User: The target is a bacterial DUF5615 domain-containing protein.

Its sequence: MELFIDECLSPSLAAELNATGFHVAQHPRDFGGLGDPDHVVLRRCVDNNLVIVTQNARDFRALVATEEIHPGLIILPVAGKARSKELVEQAIAFLHTLGDPMMVMINSVLEITSNGSMRLYDLPVDD

The starting design, an 87-residue minibinder: MNKKELEELEREMLEKVKDKPPSWRKAVERFFANARRKMKEEGLDYLGSKDKRKLLKEIPAVVRPDFTDEEERRNIYFFILNELRKV

In silico complex, binder last:
């Protein structure tokens, strides 16, 4: 998958996902994007078809809901780096059961709880 | 998007892929044939944001028969997605 790792998450999470050879992951520390406003982050991800990975559910749910078409949002629980990597890999495996993960995630939010439960739903919501 | 806008978008996208392998043209044509089929079956004069999102999620099912290379399939899918995002 192609992922944007939010700045509040460890840059080593991106590095470890890249090291697998199965994912492309970007972290703002790696390209000078630390401190970018959320709308700049969103535009980067939309323009480059990057799935957003964050722990900040409230801000990023509101953010992606403003886009008619967005690449998707994965919300992680607060957890250490090793657990966060495990949960991301489990999320990607789940998405593969549904189809191509990058296509499944279009206009979707995948929330992962602390107990490892997953909830997949659409944003923006249909009227 | 109304029917006329849909035809204009298809024409523009076909021009953009004219130098690609024939599979790109076929994928574009199949996507728009599915969009027109949806409009006819549902009695729609206009495709709104909800309709566009549904069409995008159908891309793998509609265009897959022409491709064996996963990377090329994904590139074609994102080409269609990116063009629809512009409108």
């Amino acid at each position: 998958m192609e992922l944007f790792i939010d700045e509040c998450l460890s840059p080593s999470l991106a590095a470890e996902l890249n090291a697998t050879g199965f994912h492309v992951a970007q972290h703002p520390r790696d390209f000078g994007g630390l401190g970018d406003p959320d709308h700049v982050v969103l535009r980067r991800c939309v323009d480059n078809n990057l799935v957003i990975v964050t722990q900040n559910a409230r801000d990023f749910r509101a953010l992606v809901a403003t886009e008619e078409i967005h690449p998707g949002l994965i919300i992680l629980p607060v957890a250490g780096k090793a657990r966060s990597k495990e949960l991301v890999e489990q999320a990607i495996a789940f998405l593969h059961t549904l189809g191509d993960p990058m296509m499944v995630m279009i206009n979707s939010v995948l929330e992962i709880t602390s107990n490892g439960s997953m909830r997949l739903y659409d944003l923006p919501v249909d009227d | 998007m109304n029917k006329k806008e849909l035809e204009e978008l298809e024409r523009e996208m076909l021009e953009k892929v004219k130098d690609k392998p024939p599979s790109w043209r076929k994928a574009v044509e199949r996507f728009f044939a599915n969009a027109r089929r949806k409009m006819k079956e549902e009695g729609l004069d206009y495709l709104g944001s909800k309709d566009k999102r549904k069409l995008l999620k159908e891309i793998p099912a509609v265009v897959r028969p022409d491709f064996t290379d996963e990377e090329e399939r994904r590139n074609i899918y994102f080409f269609i997605l990116n063009e629809l995002r512009k409108v």

How does the binder sit on it?

Advisor: It binds through its third and fourth helices. On helix 3, S49 and K52 meet target E68, L56 rests on I69, K50 and R53 reach D126, and K57 bonds to I106, S108 and D122. On helix 4, R74 pairs with target D100, while Y77, F78 and L81 cover a hydrophobic patch formed by I69, M102, M103 and I106. Binder N82 and R85 both hydrogen-bond to target N49.

All structures and changes in binding described here are computed, not measured. Each design is compared with the reference, the best design so far.

User: Binder K52 forms a salt bridge with target E68. What does K52→R do?

Advisor: It is predicted to impair binding severely. The binder can no longer be placed reliably, so the new contacts are unknown. Since the charge is unchanged, arginine's longer, broader side chain may be the problem.

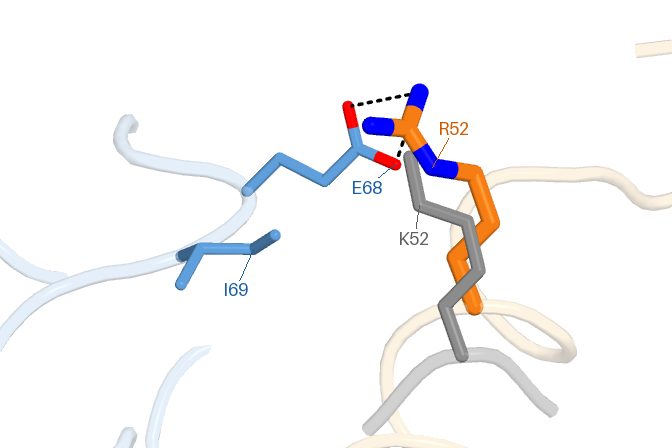
K52→R near target E68 and I69, with the old side chain gray, the new one orange and target residues blue. Throughout, dashed lines are the polar contacts of just the one model drawn; a bond that most other predictions lack is treated as absent in the text.

User: Binder R85 lies against target V46 and hydrogen-bonds to its backbone and to N49. How about R85→Y?

Advisor: Tyrosine is predicted to impair binding greatly, and the arrangement of the complex becomes uncertain. A rigid ring with a hydroxyl probably cannot reproduce the hydrogen bonds of arginine's guanidinium group.

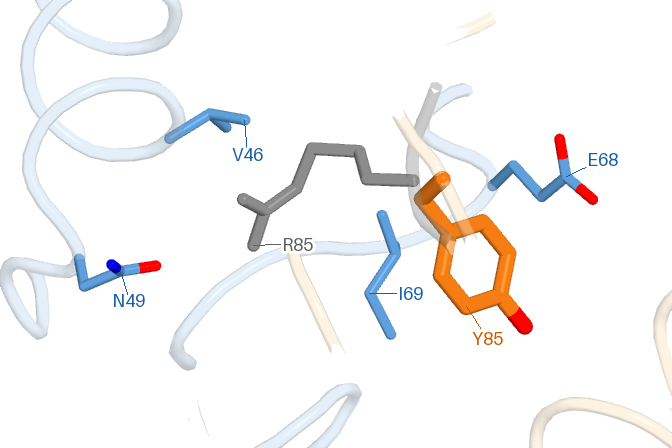
R85→Y with target V46, N49, E68 and I69.

User: And R85→M, a flexible chain at the same site?

Advisor: This too is predicted to impair binding sharply, with no clear placement. Methionine can bend and pack, but its side chain donates no hydrogen bonds, which suggests that flexibility alone is insufficient.

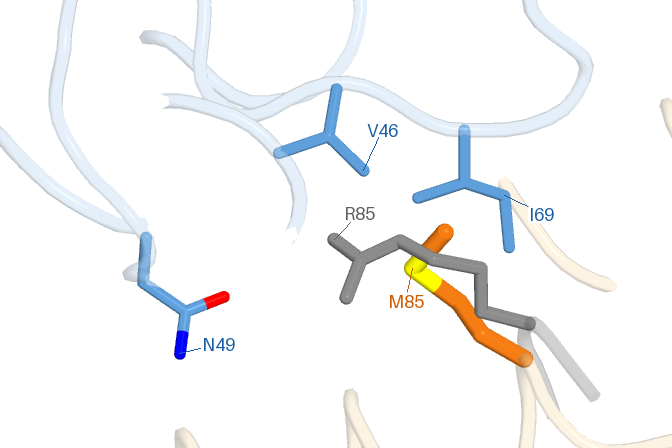
R85→M with target V46, N49 and I69.

User: Binder L56 rests on target I69. What happens with L56→K?

Advisor: The substitution is predicted to impair binding heavily. No dependable structure emerges, but a likely cost is placing a charge against isoleucine, where leucine offers a matching nonpolar surface.

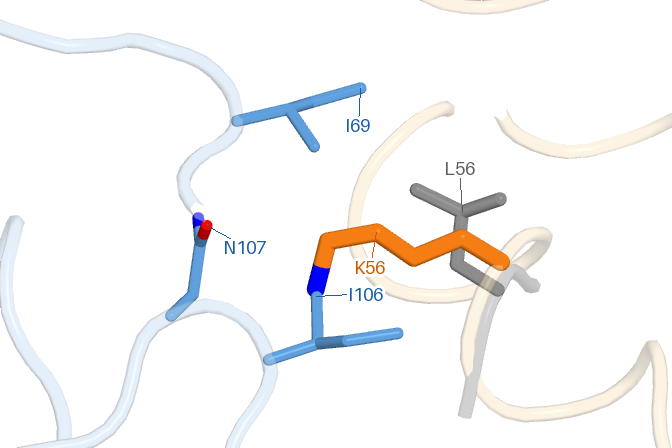
L56→K with target I69, I106 and N107.

User: Binder K57 hydrogen-bonds to target S108 and the I106 backbone, and forms a salt bridge with D122. What about K57→V?

Advisor: Valine is predicted to impair binding by a wide margin, leaving the binder's position unresolved. It is short and has no amino group, so it presumably gives up all those polar links.

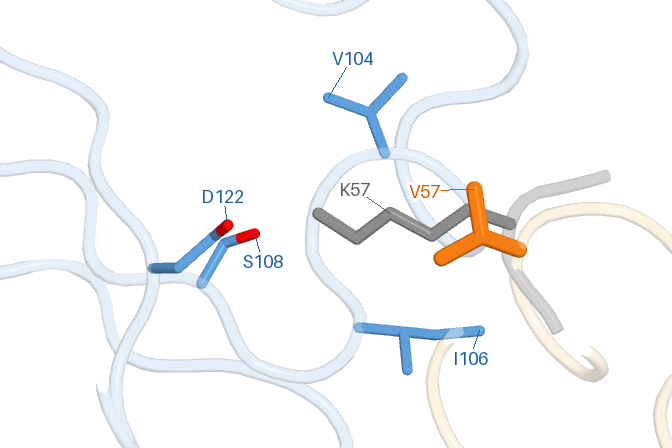
K57→V with target V104, I106, S108 and D122.

User: Binder N82 hydrogen-bonds to target N49. How does N82→T fare?

Advisor: It is predicted to impair binding, though less drastically than the preceding substitutions. The modelled complex is too uncertain to read. Threonine can hydrogen-bond, but its hydroxyl sits closer to the backbone and may fall short of N49.

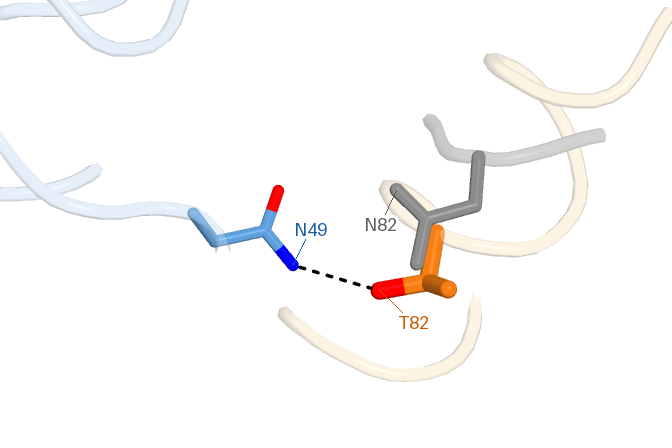
N82→T with target N49.

User: Binder L81 sits against target I69 and I106. What does L81→Q give?

Advisor: Glutamine is predicted to impair binding, and its contacts cannot be assigned with confidence. An amide between isoleucines would probably lose its water without finding a hydrogen-bond partner.

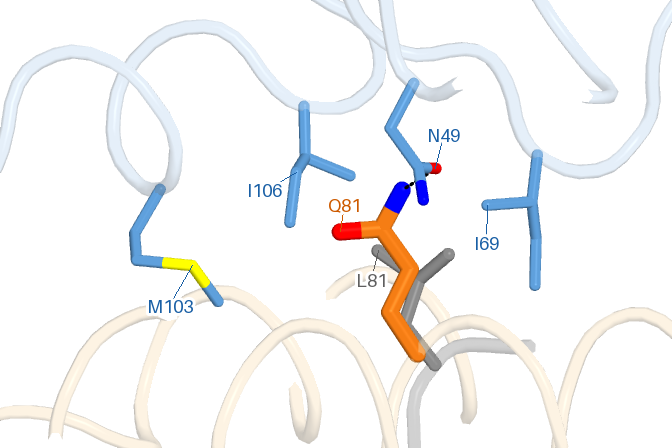
L81→Q with target N49, I69, M103 and I106.

User: Back at binder R85, with its bonds to target V46 and N49, what about R85→L?

Advisor: That is predicted to impair binding strongly, with no settled binding mode. Leucine could in principle lie against valine, but it offers nothing to the backbone carbonyl or to N49, a shortcoming it shares with methionine.

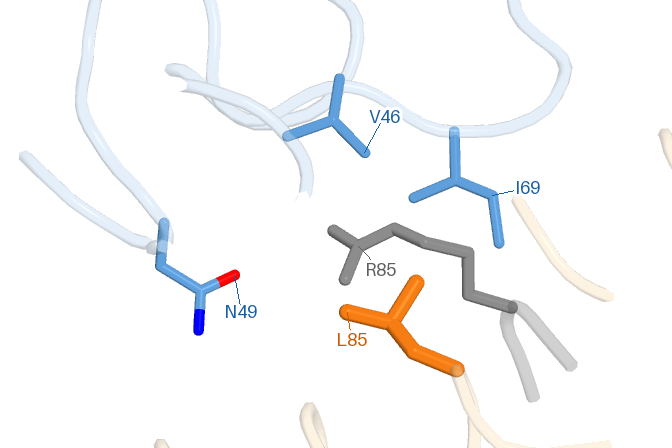
R85→L with target V46, N49 and I69.

User: And R85→H?

Advisor: Histidine is also predicted to impair binding severely, and the docking is again unclear. It can donate a hydrogen bond, but it is much shorter than arginine and mostly neutral, so reach and perhaps charge seem to matter too. The starting design remains the reference.

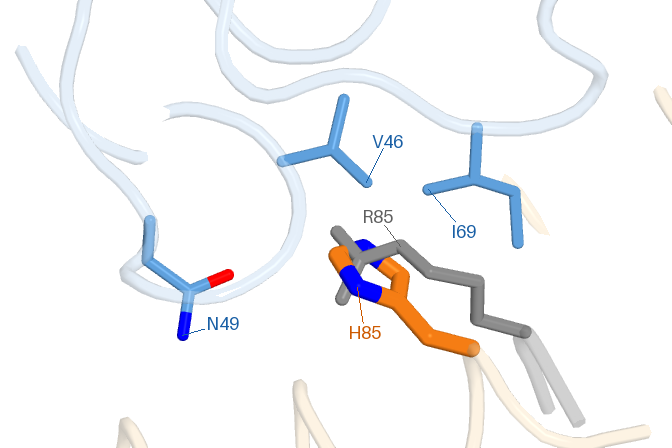
R85→H with target V46, N49 and I69.

User: Binder R73, on helix 4, has no lasting contact with the target. What does R73→K do?

Advisor: It is predicted to improve binding, and this design becomes the reference. K73 only grazes target M103. Elsewhere, binder F78 gains contact with I106, while K57 loses its bond to S108 and P60 leaves M103. These mixed shifts do not clearly explain the gain.

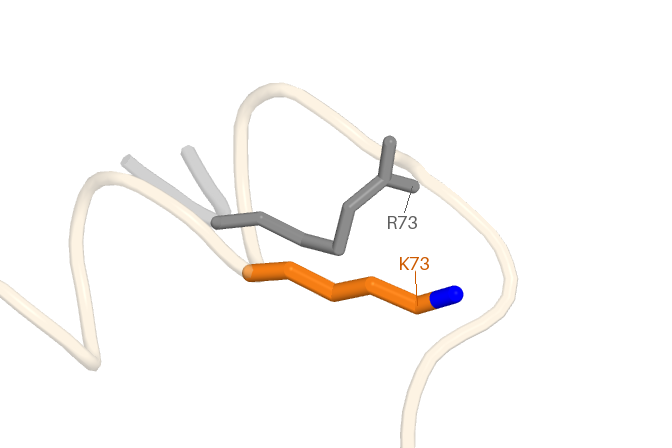
R73→K, with no target residue near enough to be drawn.

User: In this reference, binder R53 lies against target N107 and P124 and forms a salt bridge with D126. What about R53→I?

Advisor: Isoleucine is predicted to improve binding, so it joins K73 in the reference. I53 keeps the N107 contact and gives up the others. Binder K57 regains S108, bonds to the V104 backbone and leans on I106. Meanwhile, binder R74 loses its salt bridge to D100, K52 its packing against E68, and Y77 its contact with I106. A compact side chain may let helix 3 settle better around K57, outweighing those losses.

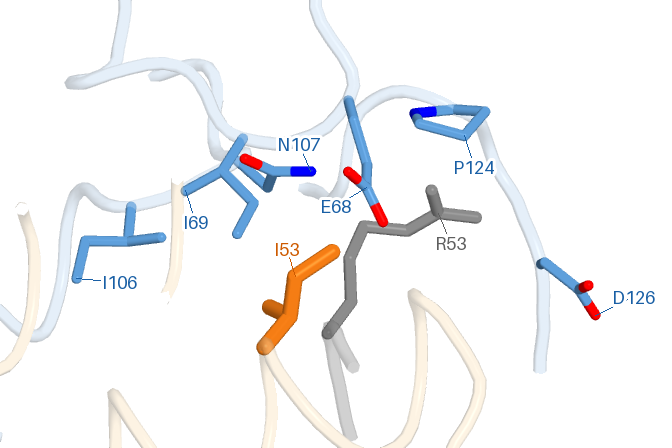
R53→I with target residues including I69, N107, P124 and D126.

User: Binder L84 only brushes target I69. How does L84→Q fare?

Advisor: It is predicted to impair binding greatly, with no trustworthy placement of the binder. So faint a contact hardly accounts for that. Leucine may instead support the binder's own helix packing or shelter the edge of the hydrophobic patch.

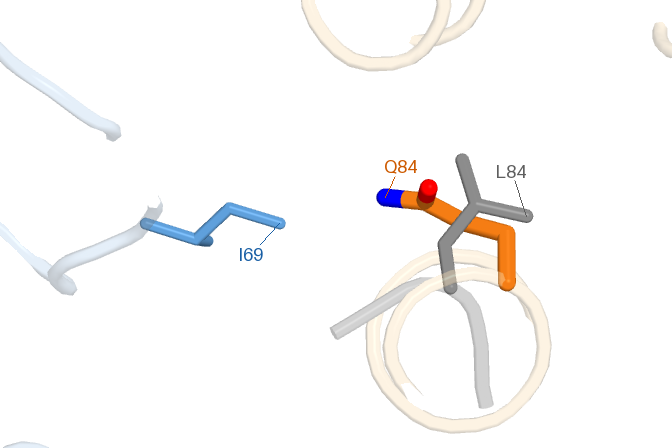
L84→Q with target I69.

User: Binder Y77 now rests on target M103, and L81 on I106. What do Y77→F and L81→V do together?

Advisor: The pair is predicted to improve binding, and both are carried forward. F77 covers target M103 and I106, while V81 only skims N49, I69 and I106. Binder R74 recovers its salt bridge, K52 lies against E68 again and I53 reaches I69. K57 stops packing against I106, and P60 moves off D100 and M103.

Removing the hydroxyl may suit the nonpolar patch, and valine may make room for the ring while staying hydrophobic, unlike the earlier glutamine. Neither substitution appears alone, so the credit cannot be divided.

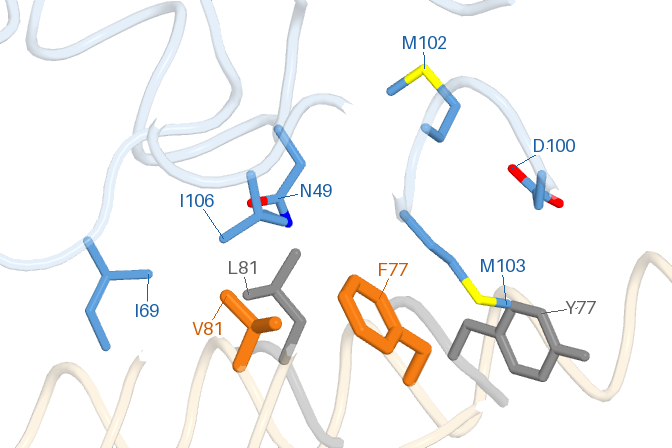
Y77→F and L81→V with target residues including N49, I69, M103 and I106.

User: Binder S49 touches and hydrogen-bonds to target E68, while R74 pairs with D100 and lies along M102. What about S49→Y with R74→L?

Advisor: Together they are predicted to impair binding, so the reference stands. Y49 contacts target E68 and P124, and L74 contacts M102 and M103, but the hydrogen bond and salt bridge are gone. Binder K52 also loses its packing against E68, and F78 against I106. The new packing seems a poor trade for polar partners to these acidic residues, though either substitution could be responsible.

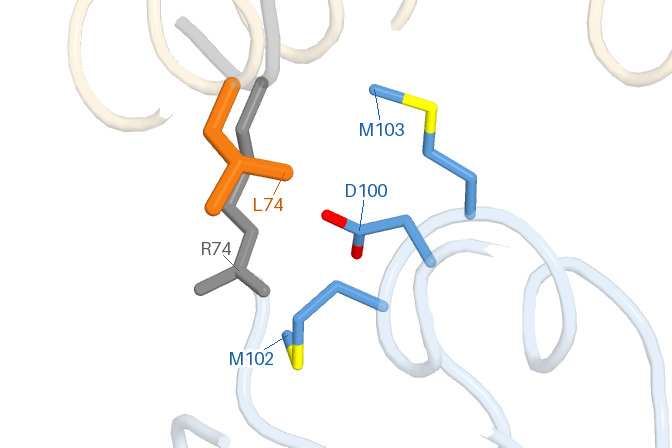
R74→L with target D100, M102 and M103.

User: Binder F78 spans target N49, M102 and I106, and N82 bonds to N49. What happens with F78→T plus N82→H?

Advisor: This design is predicted to impair binding sharply. T78 hardly reaches N49, and H82 makes only a glancing contact with target D47. Binder K52 shifts its packing from E68 to I69, I53 leaves I69, and K57 and P60 regain I106 and M103 respectively. Losing both the ring's broad surface and the bond to N49 is the likely cause. That fits N82→T, although the shares cannot be separated here.

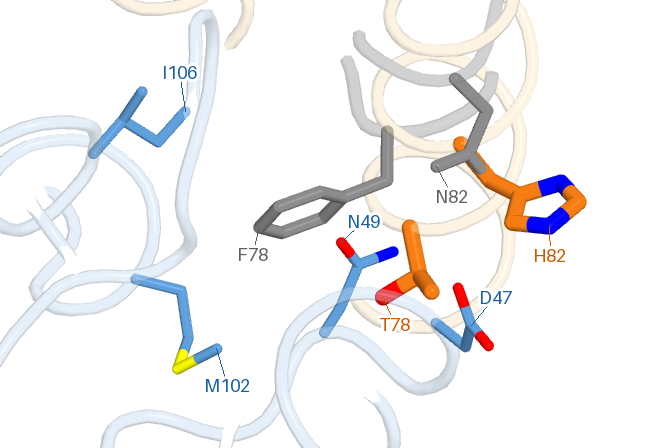
F78→T and N82→H with target D47, N49, M102 and I106.

User: Binder R85 now lies against target V46 and I69, bonding to both backbones and to N49. What does R85→Q do?

Advisor: Glutamine is predicted to impair binding, and arginine stays. Q85 keeps the packing and backbone bond at I69 but loses V46 and N49. Its shorter, neutral side chain apparently serves only one side of a site that arginine bridges.

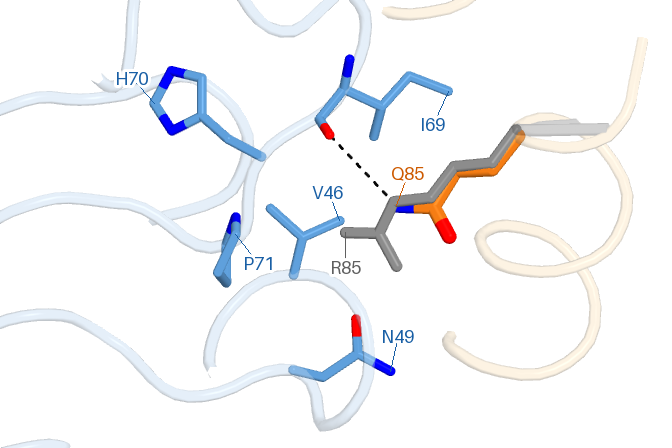
R85→Q with target V46, N49, I69, H70 and P71.

User: Binder R64 sits in a loop and makes no consistent target contact. How about R64→F?

Advisor: It is predicted to improve binding and enters the reference. F64 settles against target M103, which binder F77 also touches. Aromatic rings pack well with methionine, so this probably extends the hydrophobic interface while leaving the other contacts intact.

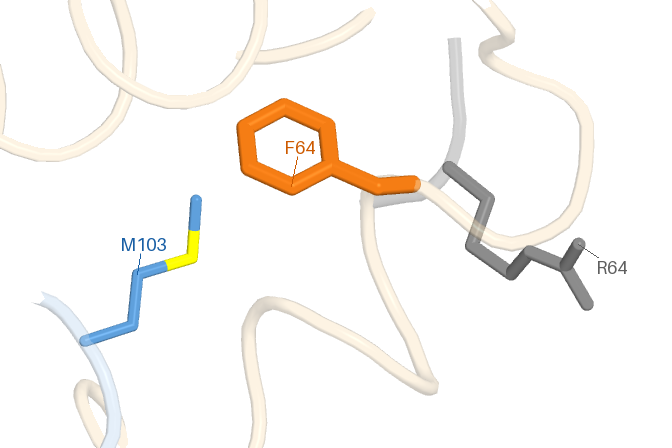
R64→F with target M103.

User: Which design is best overall?

Advisor: The one combining R53→I, R64→F, R73→K, Y77→F and L81→V, a set predicted to improve binding greatly over the start, with a confidently modelled interface.

Its sequence: MNKKELEELEREMLEKVKDKPPSWRKAVERFFANARRKMKEEGLDYLGSKDKIKLLKEIPAVVFPDFTDEEEKRNIFFFIVNELRKV

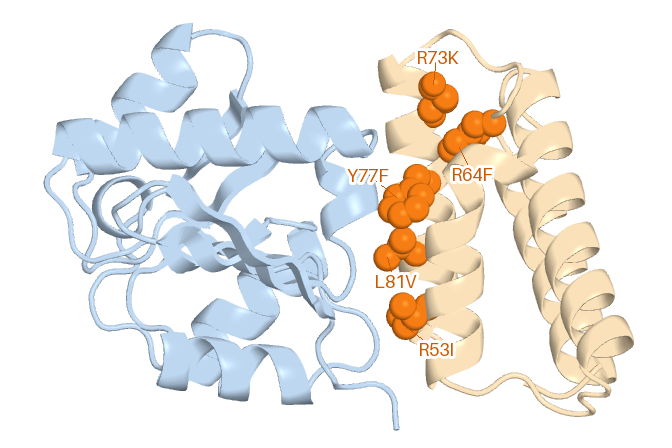
The whole final complex, with the target pale blue, the binder pale orange and side chains that differ from the start as orange spheres.

User: What does this target want from a binder?

Advisor: The predictions favor a hydrophobic center ringed by well-placed polar groups. In the center, phenylalanines at binder positions 64, 77 and 78 cover target M102, M103 and I106, while the aliphatic I53 and L56 meet I69. Positions 81 and 84 fare better with nonpolar side chains than with glutamine, even where contact is light.

Around that center, they favor arginine at 85 to bridge target N49 and the backbones of V46 and I69, and asparagine at 82 for N49. Lysine suits position 57, facing S108 and the backbones of V104 and I106, and position 52, facing E68. Binder S49 and R74 supply partners for E68 and D100, though their evidence comes from a joint change.

The predictions disfavor polar or charged groups against the isoleucines, replacing R85 with any of the residues tried, and removing F78 and N82 together. They also argue against assuming that equal charge means equal fit, since lysine is preferred over arginine at both 52 and 73.